Fitting an antibody to a DUF86 domain-containing protein

How can one binder suit a surface that is both oily and charged? The target, a DUF86 domain-containing protein from Nitrobacteraceae, presents helices on which leucines and aromatic rings lie near arginines and acidic side chains. Covering the nonpolar groups tends to be favorable, while taking water away from a charge is costly unless a partner replaces it.

The target sequence is MPPSLGDRLTHIATAIQNIRGALAGRVLGDLQSDPVLLAAVERFLERISETSRHIPQDLKASEPTINWRRLADFGNWLRHGYHATDAGLL

The binder is an antibody Fv, starting as VH: QVQLKESGPGLVAPSQSLSITCTVSGFSITLDLIHWVRQPPGKGLEWLGMMLFNGGVQYNSALKSRLSISKDNSKSQVFLKMNSLQTDDTAMYYCASVSLFISDEDGYWGQGTSVTVSS VL: DIVMTQSPSSLAMSVGQKVTMNCKSSQSLYDSEDGKDVAAWYQQKPGQSPKLLIYFASKRASGVPDRFIGSGSGTDFTLTISSVEAEDLADYFCQQDHGFLWTFGGGTKVEIK

Folding the sequences together gives this model.
């Protein structure tokens, strides 16, 4: 059975809590100096961004503390093809 | 919560390079983006660039040829470098953090560091 | 690049008066992902760092008094201080944040008579 839209929103909220848990007690330098942790966080965020593309606006509105735009922007940054026109993307 | 503090050289001669460090400390329960902004005395805010947690960067297009934002082997630090300084680069330089995905955790700014470009 | 044009450059008001300042963007700030206009307002008191007042055009940041009212959509945005207080002496800047790029308006200096 494919996941419902409600299941997808729950998956995003759970993934955010997992990221917060993985970062608990840590500072930015811990993330920058641990390539395994960094890769895991990037993979979680990439999946969140992709899932969010399929969430209707009215469901996104039910989670107003999530910055859906920045999640989408980050996913686009990682996917490269839509945003390669900005020379500052690496 | 993220706490930020800038440190820089204070006084720099024209044609030299500026290097400013943003030290990021405290607990991070979000993935923060670090922005650089400057403010010449008595003038407005000018965005310089930003760094994502993964090291990706963006620059102000008008200043891009003189700017470099990096993280280094130093833990919890983001660096701003600006080449070919002139007197109109005299400003207060700020780093600021925004949350990548939590909308109500924005708006934390460092105190700023003053840079004067003079002979 | 998105340009933010802010007006007026300065005003002087007595305590209790209504302050209104405007910001126009060179293109729509409406973002279909959030269903909101990605416009912000910052306050900078003398000698201090900028402080976020308003995000998403009309949402007050934590701790911001109710007298600060953000409004507008598309390309036209307004910050209103419904009854100005002496502590509101500051510079105010509008800002946009698309694609991790920031643009600030030129600022409005609010003086209290």
């Amino acid at each position: 059975m494919p996941p419902s839209l409600g299941d997808r929103l729950t998956h995003i909220a759970t993934a955010i809590q997992n990221i917060r848990g993985a970062l608990a007690g840590r500072v930015l330098g811990d993330l920058q100096s641990d390539p395994v942790l960094l890769a895991a966080v990037e993979r979680f965020l990439e999946r969140i961004s992709e899932t969010s593309r399929h969430i209707p606006q009215d469901l996104k509105a039910s989670e107003p503390t999530i910055n859906w735009r920045r999640l989408a922007d980050f996913g686009n940054w990682l996917r490269h093809g839509y945003h390669a026109t900005d020379a500052g993307l690496l | 919560q993220v706490q930020l503090k800038e440190s820089g050289p204070g006084l720099v001669a024209p044609s030299q390079s500026l290097s400013i460090t943003c030290t990021v400390s405290g607990f991070s329960i979000t993935l923060d983006l670090i922005h650089w902004v400057r403010q010449p005395p008595g003038k407005g805010l000018e965005w310089l660039g930003m760094m994502l947690f993964n090291g990706g960067v963006q620059y102000n297009s008008a200043l891009k040829s003189r700017l470099s934002i990096s993280k280094d082997n130093s833990k919890s630090q983001v660096f701003l470098k600006m080449n070919s300084l002139q007197t109109d680069d005299t400003a207060m330089y700020y780093c600021a953090s925004v949350s990548l995905f939590i909308s109500d955790e924005d708006g934390y700014w460092g105190q700023g560091t003053s840079v004067t470009v003079s002979s | 690049d998105i340009v933010m044009t802010q007006s007026p450059s300065s005003l002087a008001m007595s305590v209790g008066q209504k302050v209104t300042m405007n910001c126009k963007s060179s293109q729509s700030l409406y973002d279909s992902e959030d269903g909101k206009d990605v416009a912000a307002w910052y306050q900078q008191k003398p000698g201090q760092s900028p402080k976020l007042l308003i995000y998403f055009a009309s949402k007050r940041a934590s701790g911001v008094p109710d007298r600060f009212i953000g409004s507008g959509s598309g390309t036209d945005f307004t910050l209103t201080i419904s009854s100005v207080e002496a502590e509101d002496l500051a510079d105010y800047f509008c800002q946009q944040d698309h694609g991790f790029l920031w643009t600030f308006g030129g600022g409005t200096k609010v003086e209290i008579k």

Binder residues are marked HC or LC for the heavy or light chain, and unmarked residues belong to the target. Numbering runs sequentially along each chain, without an antibody scheme. All structures, and all verdicts on whether a swap strengthens, weakens or preserves binding, are computed rather than measured.

What is the impact of HC L52F on the binding strength of the starting design? Predicted binding strength is unaffected. In CDR-H2, leucine and phenylalanine both rest against the target's F74 and W77, so this aromatic patch seems to accept either hydrophobic shape. The starting design remains the running best.

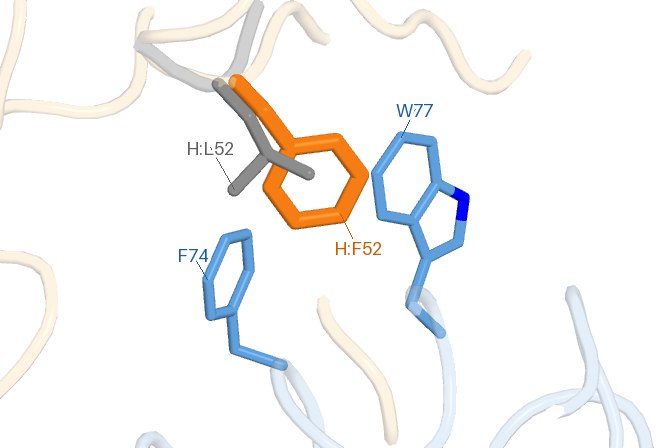
HC L52F beside F74 and W77, with the old side chain gray, the new one orange and target residues blue. Dashes in these pictures mark polar contacts in a single prediction; the description keeps to bonds found in a majority of the models.

How would you describe the impact of LC D31P on binding? Negligible, by prediction. The CDR-L1 aspartate lies against R69, whereas proline finds no steady partner, and framework residue HC S76 loses its hydrogen bond to the G29 backbone. Neither contact appears essential here. The swap is not kept.

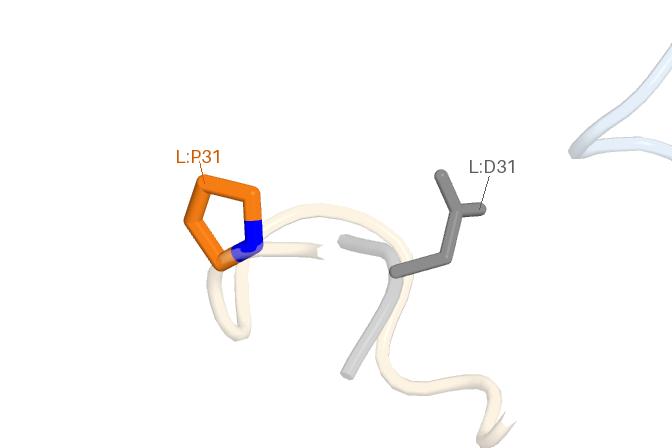
LC D31P, with the old binder laid onto the new pose and no target residue close enough to draw.

Do HC Q58M and HC D104P give better affinity than the running best has? No, modelled affinity is about equal. The CDR-H2 methionine keeps glutamine's contact with W77 and reaches A87, while the CDR-H3 proline meets T65 where aspartate had no steady partner. These added contacts bring no clear benefit, and the variant is set aside.

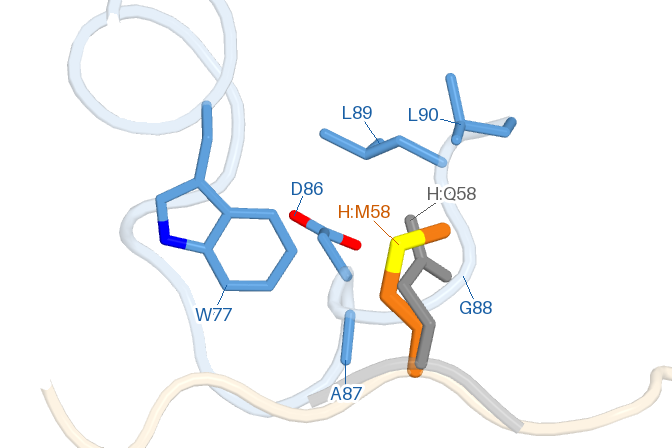
HC Q58M with target residues W77, D86, A87 and L89.

Does HC F101G compromise binding relative to the running best? Yes, it is predicted to. This CDR-H3 phenylalanine nestles against I16, L45 and L71, and its backbone hydrogen-bonds to that of N67. With glycine, the binder cannot be placed reliably. Removing the side chain probably empties a hydrophobic recess and loosens the loop, so the swap is rejected.

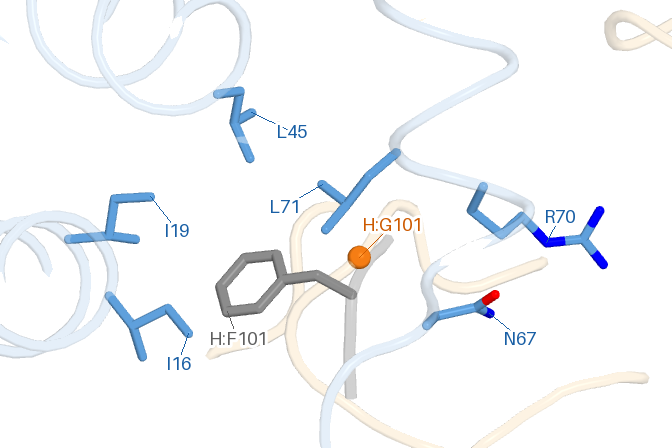
HC F101G among target residues I16, L45, N67 and L71.

Would HC L52F with LC D97E be a step backward? No, it is a predicted step forward. HC F52 again lies on F74 and W77. In CDR-L3, glutamate preserves aspartate's salt bridges to R69 and R70, though a backbone hydrogen bond to R69 goes. Since HC L52F alone makes little difference, glutamate's longer reach may suit the arginines, by itself or in concert with the new ring. Both swaps enter the running best.

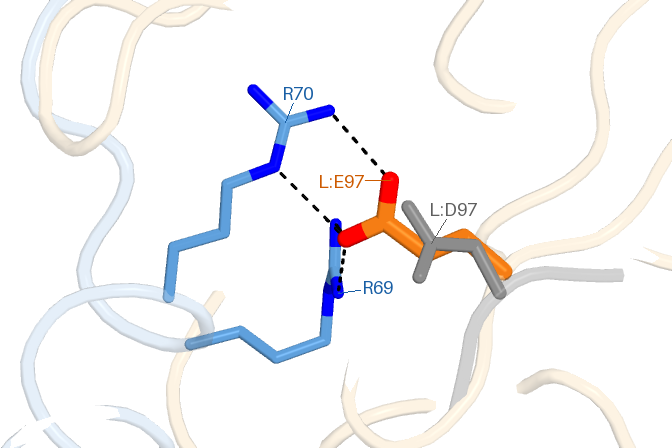
LC D97E beside the target's R69 and R70.

Does the variant with HC L100F and LC D34Y retain, exceed or fall short of the running best's binding? It is computed to fall short. In CDR-H3, phenylalanine keeps leucine's contacts with L45 and F74 but trades R70 for L71. In CDR-L1, tyrosine hydrogen-bonds to the backbones of P64 and I66 instead of W68 and R69. Both LC D34's and LC E97's salt bridges to R69 disappear, which a new one from LC D31 may not repay. Neither swap is isolated, and neither is kept.

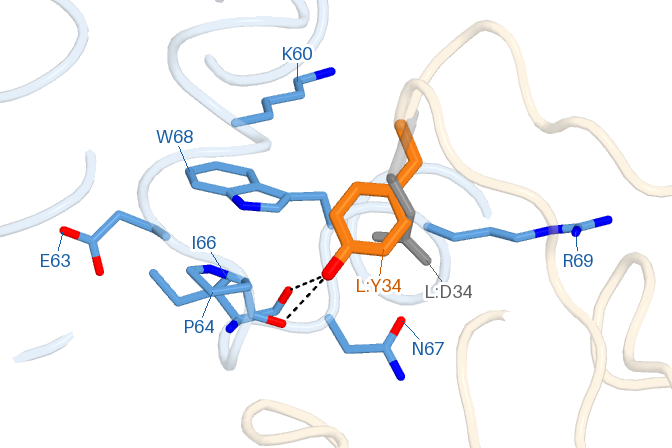
LC D34Y with target residues P64, I66, W68 and R69.

What do HC L31Y, HC D106Y, LC G99N and LC F100D together do to binding strength? Predicted strength decreases sharply, and no trustworthy pose emerges. Beforehand, HC L31 touches L23, HC D106 pairs with R70, LC G99 grazes D73, and LC F100 covers R70, D73 and F74. Removing a salt bridge and replacing a ring with an acid near D73 are both plausible costs, but the blame cannot be divided. All are discarded.

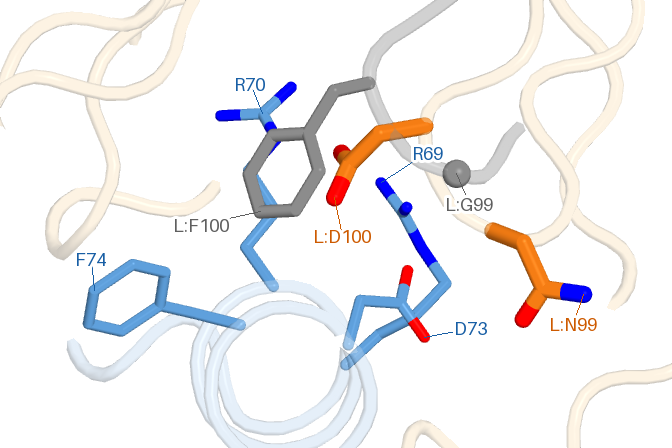
LC F100D and LC G99N near R69, R70, D73 and F74.

How would you describe the impact of HC Q58M alone? Most likely negligible, according to the prediction. Glutamine only brushes W77, and methionine settles against A87. A small nonpolar contact here seems to be worth little, and the running best is unchanged.

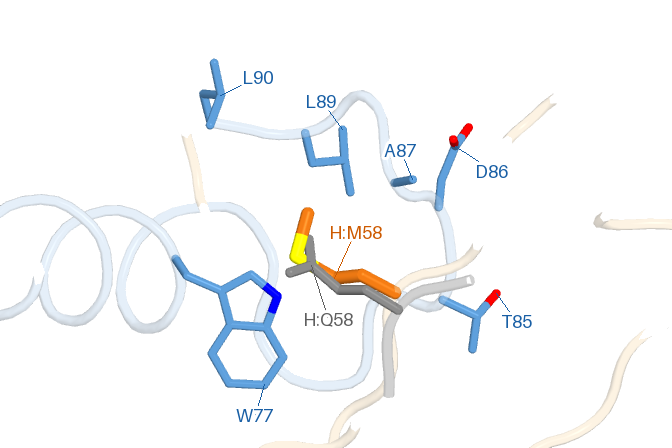
HC Q58M near the target's W77, T85, A87 and L89.

Do HC F52Y, HC G55R, HC Y59T and HC F101L improve on the running best's affinity? No, expected affinity is far poorer, with no dependable pose. HC F52 had covered F74 and W77, and HC F101 had met L45 and L71, while HC G55 and HC Y59 had no steady partners. A buried hydroxyl, a reshaped CDR-H2 or an ill-fitting leucine could each contribute. The variant is dropped.

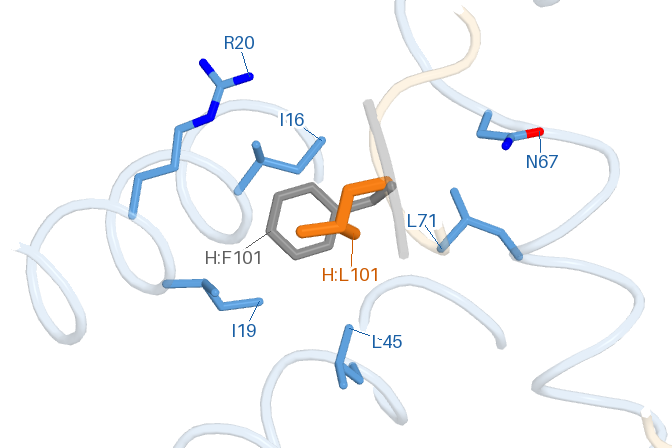
HC F101L with target residues I16, I19, L45 and L71.

Does HC F101I compromise binding relative to the running best? No, it is a predicted improvement. Isoleucine gives up L71 but holds L45 and the backbone hydrogen bond with N67. Elsewhere, hydrogen bonds form from HC N73 to S33, HC S103 to N67 and LC G99 to R69, although LC D34 loses its salt bridge to R69. A compact branched side chain may let the binder settle while supplying the nonpolar bulk that glycine lacks. The swap is carried forward.

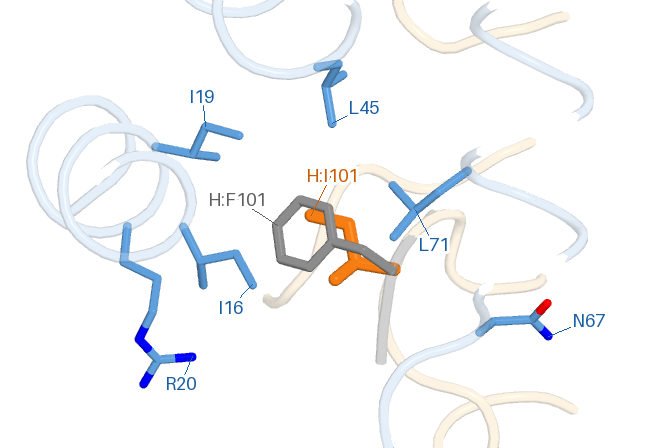
HC F101I with target residues R20, L45, N67 and L71.

Would HC S28Y, HC G56L, HC S99D and LC G35Y be a step backward? Yes, modelled binding worsens greatly, and the pose becomes uncertain. HC S28 skims R26 and L28, HC G56 skims W77, and LC G35 skims Q57, while the HC S99 backbone hydrogen-bonds to R70. Larger residues may crowd these spots or distort the loops, though no single swap can be blamed. None is adopted.

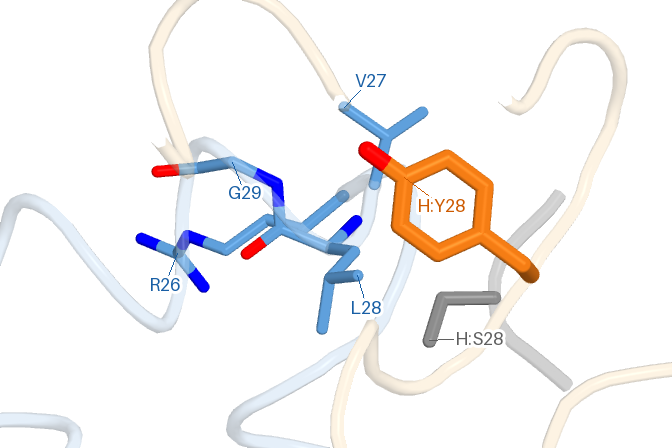
HC S28Y near R26, V27, L28 and G29, with the variant laid onto the earlier design's pose.

Does the variant with HC M51T and HC N54Q retain, exceed or fall short of the running best's binding? It falls far short in the prediction. Within CDR-H2, glutamine keeps asparagine's contacts with L38 and W77 and adds F74, but forfeits the hydrogen bond to E42. Threonine loses methionine's faint touch on Q32, and the framework loses packing on L28 and hydrogen bonds to Q32 and S33. The pair may both deprive E42 of a partner and shift the heavy chain. It is rejected.

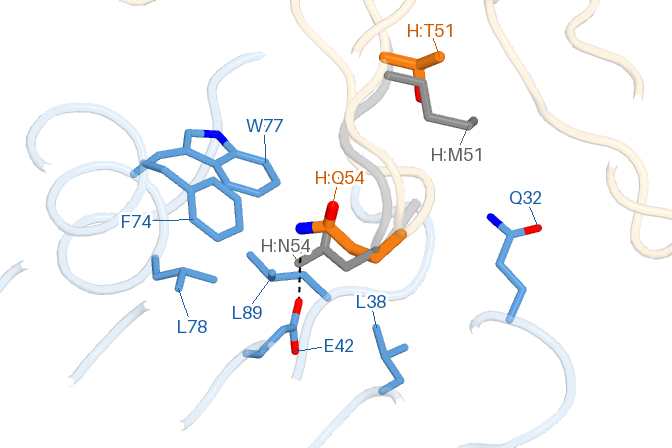
HC N54Q and HC M51T with Q32, L38, E42, F74 and W77.

What is the impact of LC E33D on binding strength? Computed strength is essentially unaffected. The shorter CDR-L1 acid still forms a salt bridge with K60 and lies against W68 and R69, losing only A72. Either length apparently serves, and the running best stays as it is.

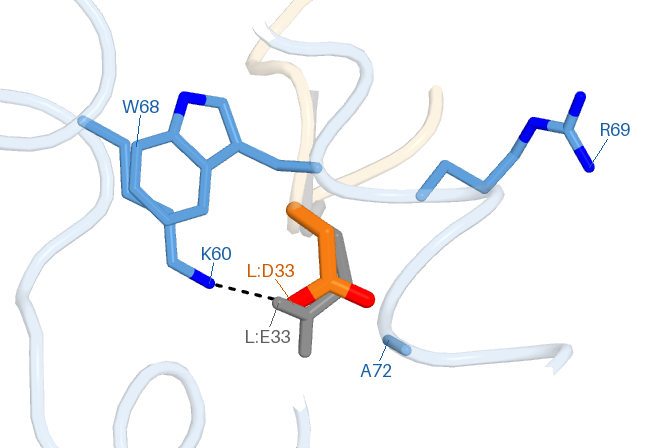
LC E33D beside K60, W68, R69 and A72.

How would you describe the combined impact of HC I29Q, HC Q58M, HC I102G and LC E33D? Positive, by prediction. In CDR-H1, glutamine reaches A24 where isoleucine had no steady contact. In CDR-H3, glycine replaces a side chain that hardly met T65, and its backbone hydrogen-bonds to N67. HC I101 moves from L45 and N67 to R20, HC L100 leaves L45, and HC D104 bonds to N67. HC M58 only brushes W77, and LC D33 keeps the K60 salt bridge. Those last two swaps are each neutral alone in earlier variants, which points tentatively to the glutamine or the rearranged CDR-H3. All four join the running best.

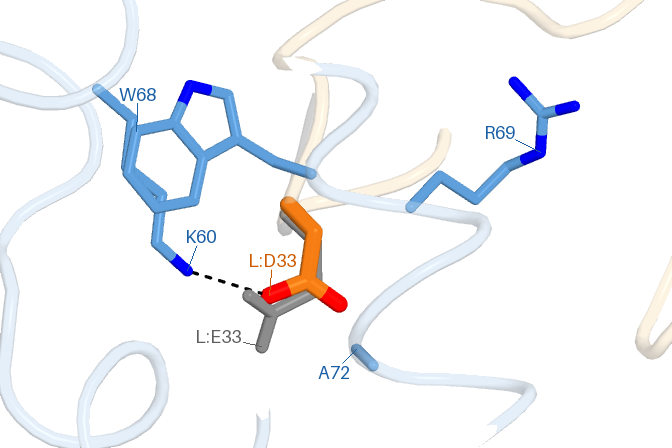
LC E33D in the combined variant, with K60, W68, R69 and A72.

Do HC T30D and LC H98M give better affinity than the running best has? No, predicted affinity is about equal. The CDR-H1 aspartate turns threonine's glancing contact with R20 into a salt bridge, while LC position 98 has no steady partner either way. HC D104 gains a salt bridge to R70, but HC K64 loses one to D86. Gains and losses may cancel, and the pair is left out.

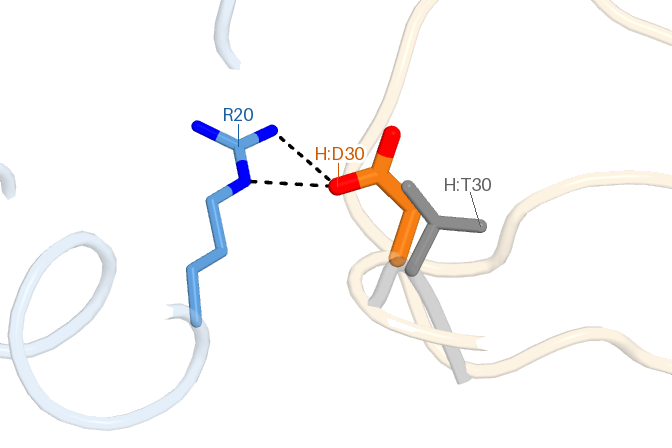
HC T30D beside the target's R20.

Do HC D104P and LC D31S compromise binding relative to the running best? Yes, computed binding suffers. Proline rests on T65 and N67 but cannot reproduce aspartate's hydrogen bond to N67 or salt bridge to R69. The LC serine touches R69 as its predecessor does. HC D104P is tolerated in an earlier pairing, where the aspartate has no steady partner, so its newly acquired polar contacts may explain the difference, though the serine is not ruled out. Neither swap is retained.

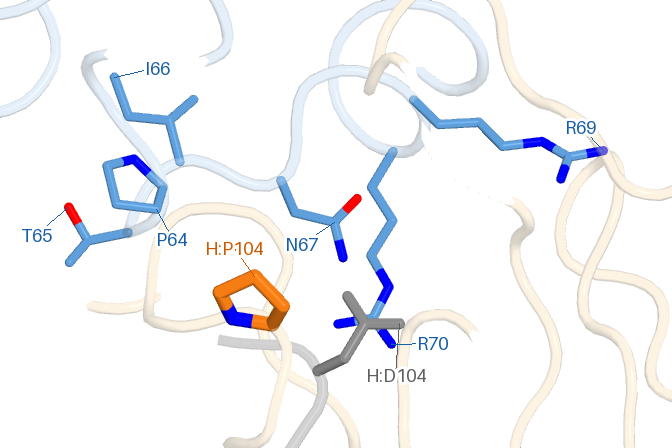
HC D104P with target residues T65, N67, R69 and R70.

Would HC G56D be a step backward? No, the prediction is more like standing still. Where the CDR-H2 glycine scarcely reaches W77, aspartate lies against it and forms a hydrogen bond. HC M58 also gains contact with that ring, but HC N54 loses it. The new bond may only repay the cost of drawing a carboxylate out of water. The swap is not taken up.

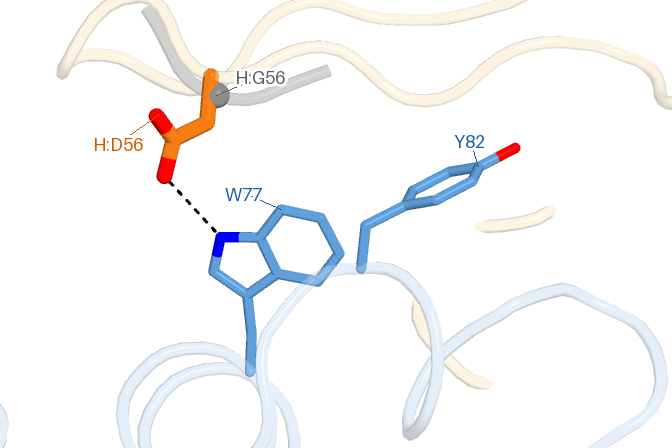
HC G56D beside W77 and Y82.

Does the variant with HC M58F and LC E97W retain, exceed or fall short of the running best's binding? It is expected to fall far short. Phenylalanine expands methionine's slight contact into packing on W77, Y82 and L89. Tryptophan leans on R69 but surrenders glutamate's salt bridges to R69 and R70. Losing that charge is the likelier cause, although the swaps are not tested separately. Both are discarded.

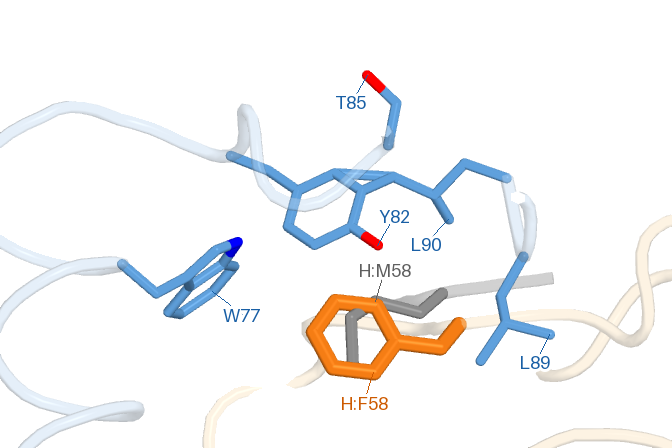
HC M58F with target residues W77, Y82 and L89.

The best design overall carries HC I29Q, HC L52F, HC Q58M, HC F101I, HC I102G, LC E33D and LC D97E. It is predicted to bind far better than the start, and its interface is modelled with confidence.

Its sequence is VH: QVQLKESGPGLVAPSQSLSITCTVSGFSQTLDLIHWVRQPPGKGLEWLGMMFFNGGVMYNSALKSRLSISKDNSKSQVFLKMNSLQTDDTAMYYCASVSLIGSDEDGYWGQGTSVTVSS VL: DIVMTQSPSSLAMSVGQKVTMNCKSSQSLYDSDDGKDVAAWYQQKPGQSPKLLIYFASKRASGVPDRFIGSGSGTDFTLTISSVEAEDLADYFCQQEHGFLWTFGGGTKVEIK

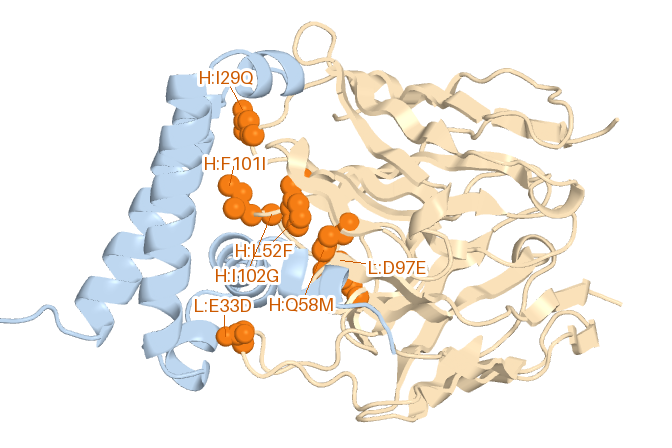
The whole final complex, with the target pale blue, the binder pale orange and side chains that differ from the start as orange spheres.

For this target, the predictions favor acids facing the basic patch: LC E97 at R69 and R70, LC D34 and HC D104 at R69, and either acid at LC position 33 for K60. They favor hydrophobic cover alongside, with HC L31 and HC F53 on V41 and L45, HC F52 on F74 and W77, and HC L100 and LC F100 on R70 and F74. HC N54 supplies a polar partner for E42. In CDR-H3, the preferred arrangement has isoleucine at HC position 101, followed by a glycine whose backbone meets N67.

The predictions argue against glycine at HC position 101. Less certainly, because the swaps come in groups, they discourage replacing the arginine-facing acids with aromatics or proline, disturbing the hydrogen bond to E42, putting charge into the hydrophobic cover, and enlarging several small loop residues at once. Extra contacts at HC positions 30, 56 and 58 show little predicted benefit.